Researcher: The target is the bacterial ribosome maturation factor RimM: MSVFNDYDELTWVATIVGAHGIKGAVRVKYFTDTPDYYLNVELFFLESERQLQSLKVLQIRPTKSGWIVLFEEIDSRTAAEKLKSCRLLLPDDQLRPLESSEVFVHQLIGCSVEDKNGRFLGEISDVLETGANNVYEVRNGKISFMIPDVPHVVLELDVDSRRMKIDPLPGLIEETAPESNVTL

The starting minibinder is: SEELFRRAKRIAIENGIPPEDAKKILWAMRVLMGYIDDEELLISMLNNLIKDFKAGGPLQPIKR

Backbone model:
Amino acid sequence: MSVFNDYDELTWVATIVGAHGIKGAVRVKYFTDTPDYYLNVELFFLESERQLQSLKVLQIRPTKSGWIVLFEEIDSRTAAEKLKSCRLLLPDDQLRPLESSEVFVHQLIGCSVEDKNGRFLGEISDVLETGANNVYEVRNGKISFMIPDVPHVVLELDVDSRRMKIDPLPGLIEETAPESNVTL
Amino acid sequence: SEELFRRAKRIAIENGIPPEDAKKILWAMRVLMGYIDDEELLISMLNNLIKDFKAGGPLQPIKR
Repeated sequence: MSVFNDYDELTWVATIVGAHGIKGAVRVKYFTDTPDYYLNVELFFLESERQLQSLKVLQIRPTKSGWIVLFEEIDSRTAAEKLKSCRLLLPDDQLRPLESSEVFVHQLIGCSVEDKNGRFLGEISDVLETGANNVYEVRNGKISFMIPDVPHVVLELDVDSRRMKIDPLPGLIEETAPESNVTL
Repeated sequence: SEELFRRAKRIAIENGIPPEDAKKILWAMRVLMGYIDDEELLISMLNNLIKDFKAGGPLQPIKR
């Protein structure tokens, strides 16, 4: 499998945090809110130092804090220990299906943000979840600003075309402080 | 209010969020405070931002 920068079809779903036992199993921290959906996964892609390889899942089981995964290709504790901090990825079509009102954060990152006149303002670089009105960070070069997902500000979001249209209140973009001005 | 923002800073620090990582959270809170007057809701949103920072990852769905 060749190394490439195209992760648009693969999504980072978990990170290996250490070895488990002596047969080569690993402890895994997942990022999904529905971990039981993935207990029948047959293959993960492993990303290590910009290399990508497929690993066949022999066993995956839930724990209180994650998964224990045994891979066919990893058959010793020494080999498993070398995988610490490696990322596990799945193709996008193997992620749990979303309800019509849901989007994954990774689908929003990189979306083009425009004002109501079609002027490009930047791309979404981060999504901040509040449990209510979310906030999107938008970046254009060295300039960034925050967009609250409130009525009259976020007009459209089209995940398939990767576009968001906004109508920022006067001063919203000019009110964004350079990141150096937010201190603790 | 500035008192609410100072409270938000204190909460982020008490939850172990490093200052550099907390600045995004506090920036978002300042933006939200411009649109939302309900202090109890704002604190609830802050606590969720702190939880999401610790959880991380692209598989977490959000409602649109």

Modeller: All structures and binding effects here are computed estimates, untested by experiment.

Researcher: How does the binder fare with P19->I in helix 2, D52->Y in helix 3 and K63->N in its strand?

Modeller: The combination is computed to be neutral, so the starting design remains the incumbent, our best so far. Y52 removes a negative charge near target E129 and hydrogen-bonds to the target's V127 backbone. N63 keeps a hydrogen bond to target S101 and adds one to N134, while I19 finds no steady partner. These contacts don't explain the lack of gain.

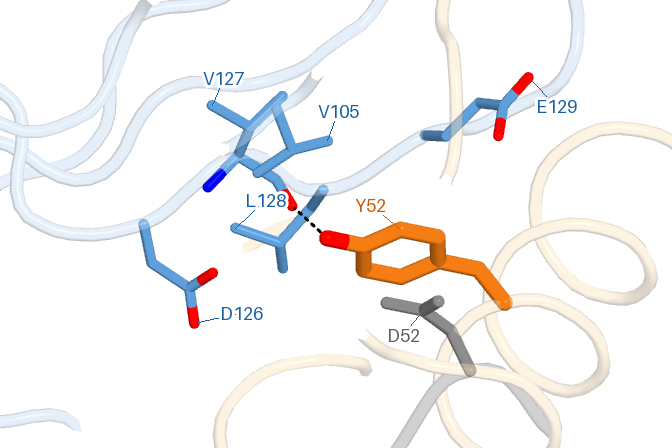
D52->Y near target V127, L128 and E129, with the old side chain gray, the new one orange and target residues blue. In every panel, a dashed line is a polar contact in that particular model; a bond that most other predictions lack is treated as absent in the text.

Researcher: What about L59->H, in the loop before the binder's strand?

Modeller: It is computed to be favorable and joins the incumbent. Leucine lies against target V13, F31, T32 and L95, whereas histidine meets V105 and H106. Binder I62 also gains contact with target V105, so a more polar residue may help this segment settle differently.

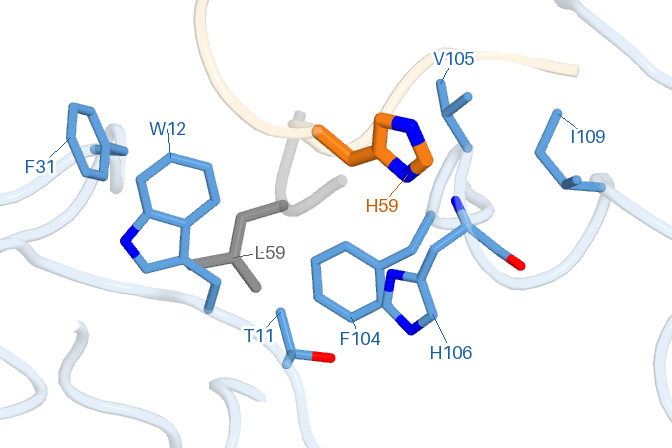
L59->H with target F31, V105 and H106.

Researcher: And W27->T, A28->I and L32->Y together in helix 2?

Modeller: That mutant is computed to be strongly unfavorable and is dropped. In the incumbent, W27 spreads over a target surface including S144, F145 and M146, while binder A28 and L32 touch target V135. The mutant cannot be placed reliably. Lost aromatic packing or crowding could be responsible, but no single substitution can be blamed.

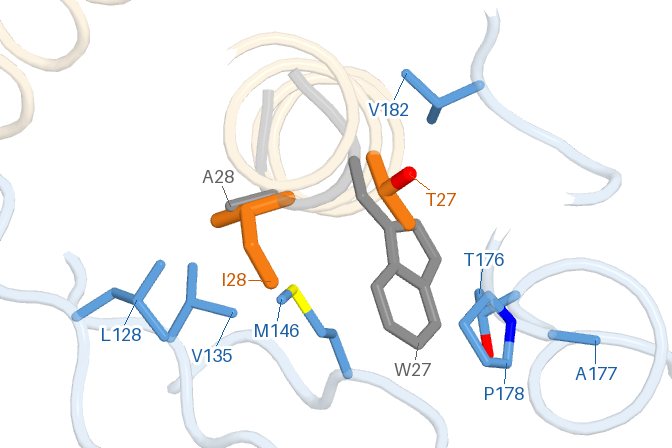
W27->T and A28->I laid onto the incumbent's pose, near target V135, M146 and P178.

Researcher: What does I62->E do in the strand?

Modeller: The computed effect is neutral, and isoleucine stays. I62 pairs backbones with target V103 and rests against V103, V105 and E129. With glutamate, the binder shifts, and E62 hydrogen-bonds to target T32 near the like-charged D33. New contacts may offset the lost pairing.

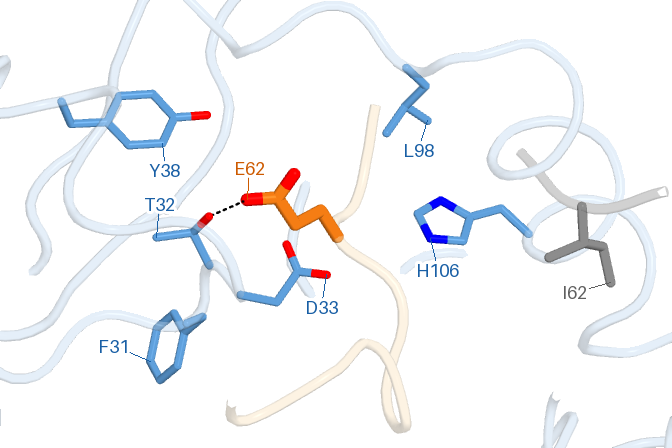
I62->E near target T32 and D33, with the old binder laid onto the new pose.

Researcher: How about A22->I and L32->H in helix 2, with Q60->L in the loop?

Modeller: Together they are computed to be highly unfavorable, so the incumbent stands. Its A22 touches target L184, its L32 touches target V135, and its Q60 hydrogen-bonds to the target's F31 backbone. No dependable pose emerges for the mutant. Leucine cannot make that side-chain bond, and histidine may suit a nonpolar neighbor poorly, but the effects are inseparable.

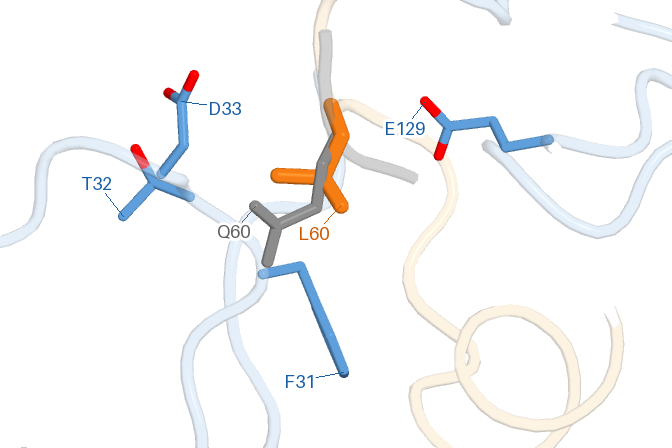
Q60->L with target F31, T32 and D33.

Researcher: What happens with P61->R in the strand?

Modeller: This is computed to be favorable and is carried forward. Proline contacts target L98 and F104. Arginine retains both, adds a salt bridge to target E102 and hydrogen-bonds to the backbones of R96 and P97. Those additions plausibly outweigh the nearby positive charge of target R96.

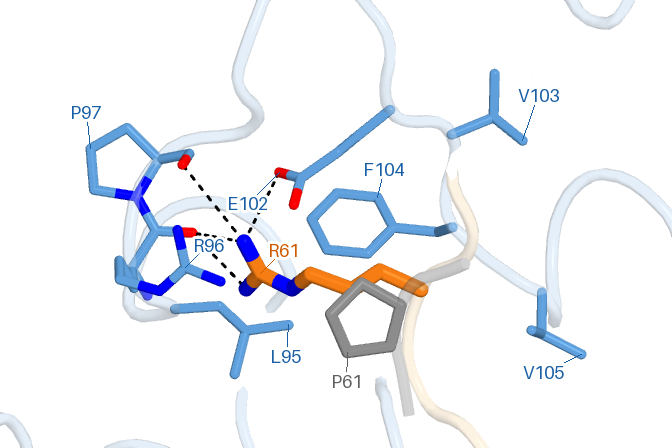
P61->R with target R96, P97, E102 and F104.

Researcher: And P58->V in the loop?

Modeller: It comes out neutral in the predictions, so proline remains. Both residues sit against target W12 and F31, suggesting that either compact nonpolar side chain suits this aromatic patch.

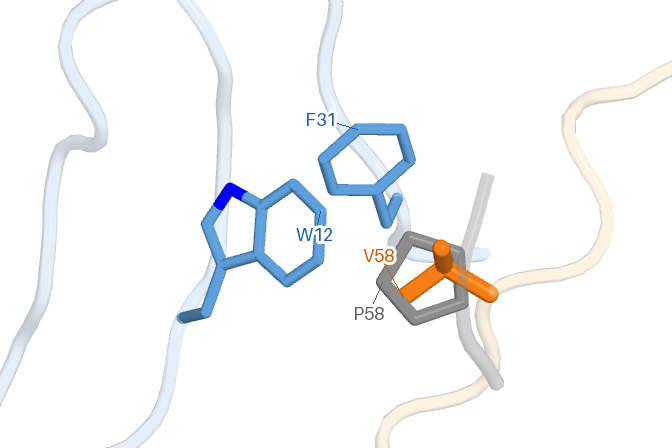
P58->V beside target W12 and F31.

Researcher: What about R64->N, at the binder's C terminus?

Modeller: The substitution is computed to be unfavorable, and arginine is retained. Asparagine preserves the backbone pairing with target S101 and touches V103, but gives up the salt bridge to D149 and contact with L157. Arginine's charge and reach probably both matter.

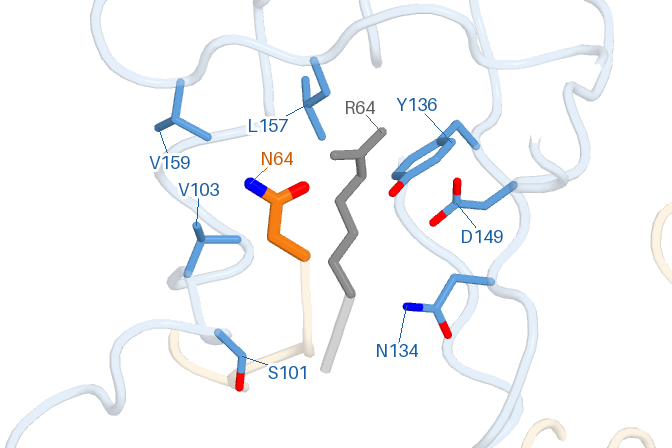
R64->N with target S101, V103, D149 and L157.

Researcher: How does I62->E fare now that the binder carries R61?

Modeller: Here it is computed to be unfavorable and is discarded. Isoleucine pairs with the target's V103 backbone and nestles among V103, L108, V127 and E129. The binder shifts again, but this time glutamate has no stable contact to compensate. A substitution's cost appears to depend on its neighbors.

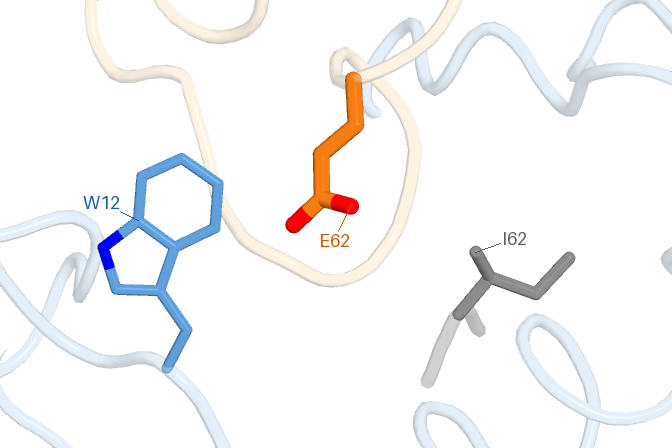
I62->E with target W12, the old binder laid onto the new pose.

Researcher: What does K23->R do in helix 2?

Modeller: Predicted binding is essentially unchanged, so lysine stays. The side chain trades target L184 for E179 and V182, remaining near the target's C terminus without forming a salt bridge.

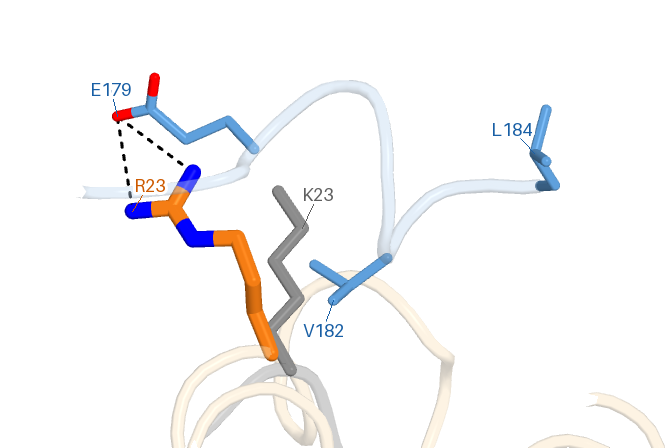
K23->R with target E179, V182 and L184.

Researcher: And P19->K in the same helix?

Modeller: This too is computed to be neutral and is not kept. Proline only grazes target L184, and lysine has no lasting contact, so little seems to be at stake.

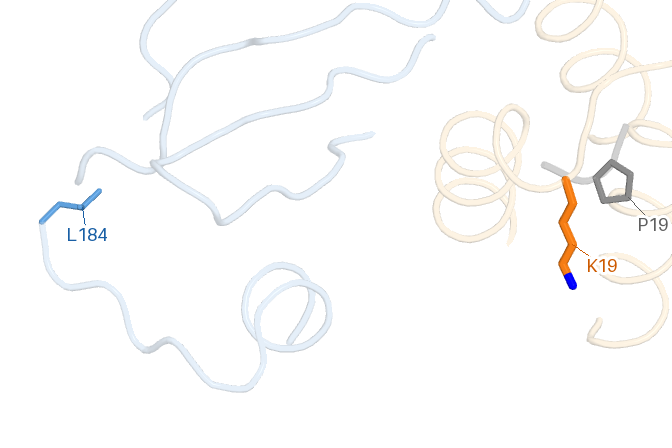
P19->K near target L184.

Researcher: How about Y35->Q in helix 2, with G57->P and H59->M in the loop?

Modeller: The set is computed to be strongly unfavorable, leaving the incumbent in place. Y35 lies against target P148, V150, V153 and L169; glutamine loses V153 and hydrogen-bonds to target H152. P57 meets target W12, whereas glycine brushes F31. M59 exchanges a hydrogen bond with target E129 for contacts with V13, F31 and T32. Removing an aromatic ring from a hydrophobic patch may be costly, though the loop changes could contribute too.

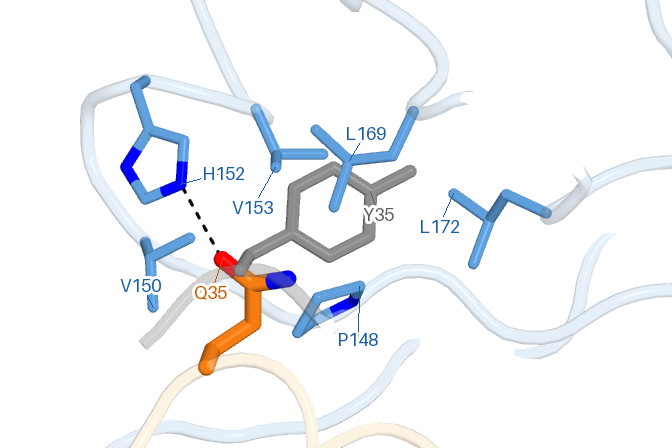
Y35->Q with target P148, H152, V153 and L169.

Researcher: What happens with N48->Q in helix 3?

Modeller: The prediction is neutral, and asparagine remains. Glutamine still touches target T130 but loses the hydrogen bond to its backbone, which suggests that bond contributes little.

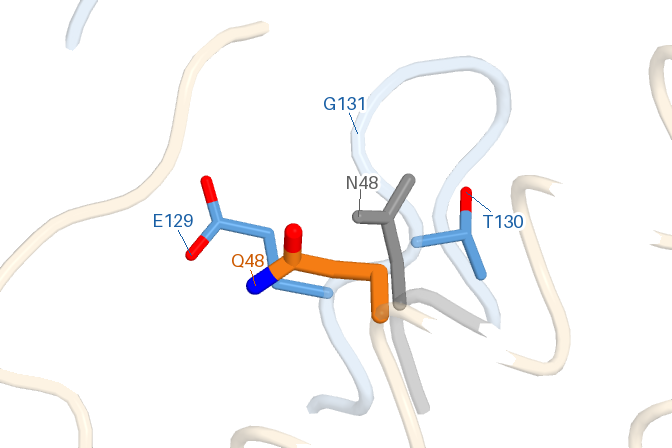
N48->Q with target E129, T130 and G131.

Researcher: And A28->I alone, in helix 2?

Modeller: On its own it is computed to be neutral, so alanine stays. Isoleucine extends the contact from target V135 to L128 and M146, while binder K24 loses its contact with target L128. There seems to be room here, which points toward W27->T or L32->Y in the earlier triple mutant, although the incumbent has since changed.

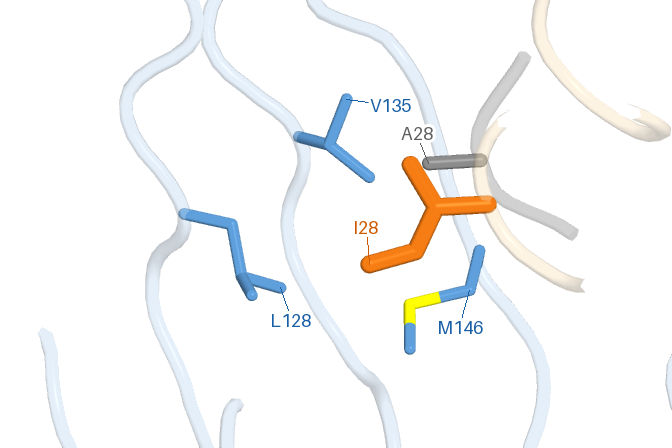
A28->I with target L128, V135 and M146.

Researcher: What about N47->R in helix 3, with H59->Q and Q60->N in the loop?

Modeller: This mutant is computed to be favorable, and all three substitutions enter the incumbent. Neither residue at 47 steadily touches the target. Q59 stays against target E129 without histidine's hydrogen bond. N60 keeps the backbone pairing with target V105, but its other hydrogen bond moves from the backbone of target F31 to that of W12. The shorter amide may fit the loop better, though none of the three can take individual credit.

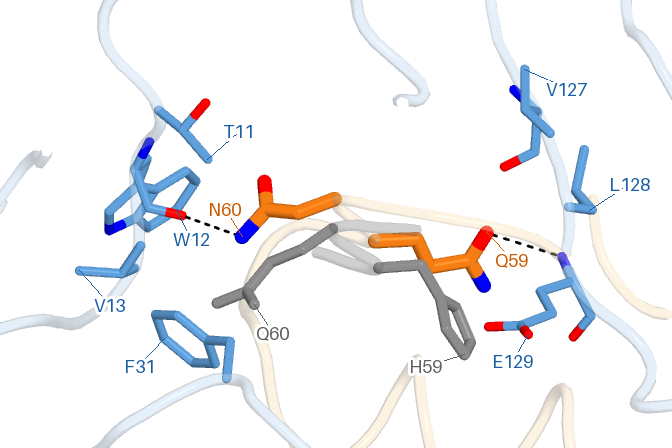
Q60->N and H59->Q with target T11, W12, F31 and E129.

Researcher: How does R61->Y fare in the strand?

Modeller: Tyrosine is computed to be unfavorable, so arginine stays. It hydrogen-bonds to target D33 and R96 and touches L98, E102 and F104, but forfeits arginine's salt bridge to E102. Since proline lacks that bridge too, charge pairing may matter more here than broader contact.

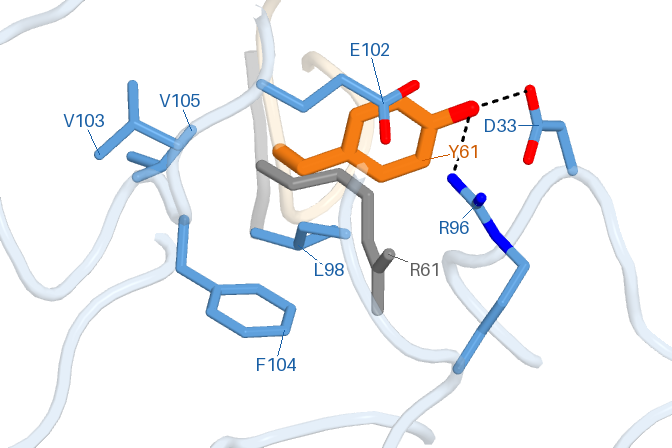
R61->Y with target D33, R96, E102 and F104.

Researcher: Which design is best overall?

Modeller: The incumbent carrying N47->R, L59->Q, Q60->N and P61->R is computed to be far more favorable than the start, with a confidently modeled interface. Its sequence is: SEELFRRAKRIAIENGIPPEDAKKILWAMRVLMGYIDDEELLISMLRNLIKDFKAGGPQNRIKR

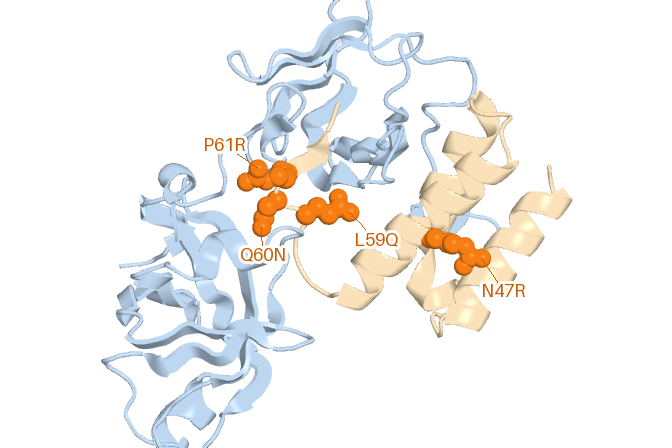
The final complex, with the target pale blue, the binder pale orange and side chains that differ from the start as orange spheres.

Researcher: What does this target want from a binder?

Modeller: The predictions favor hydrophobic helical packing combined with a tail that pairs with the target's backbone. Single substitutions give the clearest evidence in that tail: arginine at 61 for target E102, arginine at 64 for target D149, and nonpolar isoleucine at 62 against target V103 and L108. In the preceding loop, the favored designs have polar histidine or glutamine at 59, and the best has asparagine at 60 bonding to the target's backbone.

On helix 2, the models favor keeping aromatic W27 against target F145 and M146, nonpolar L32 against target V135, and aromatic Y35 against target P148 and L169, though that evidence comes from combined substitutions. Binder K24 forms salt bridges with target D126 and E137, and binder V31, M45 and L49 add packing, but no mutant probes them.

The substitutions tried alone at binder positions 19, 23, 28, 48 and 58 make little computed difference. The predictions argue against removing either tail arginine, putting glutamate at 62 beside R61, or replacing helix 2's large hydrophobic residues with polar ones.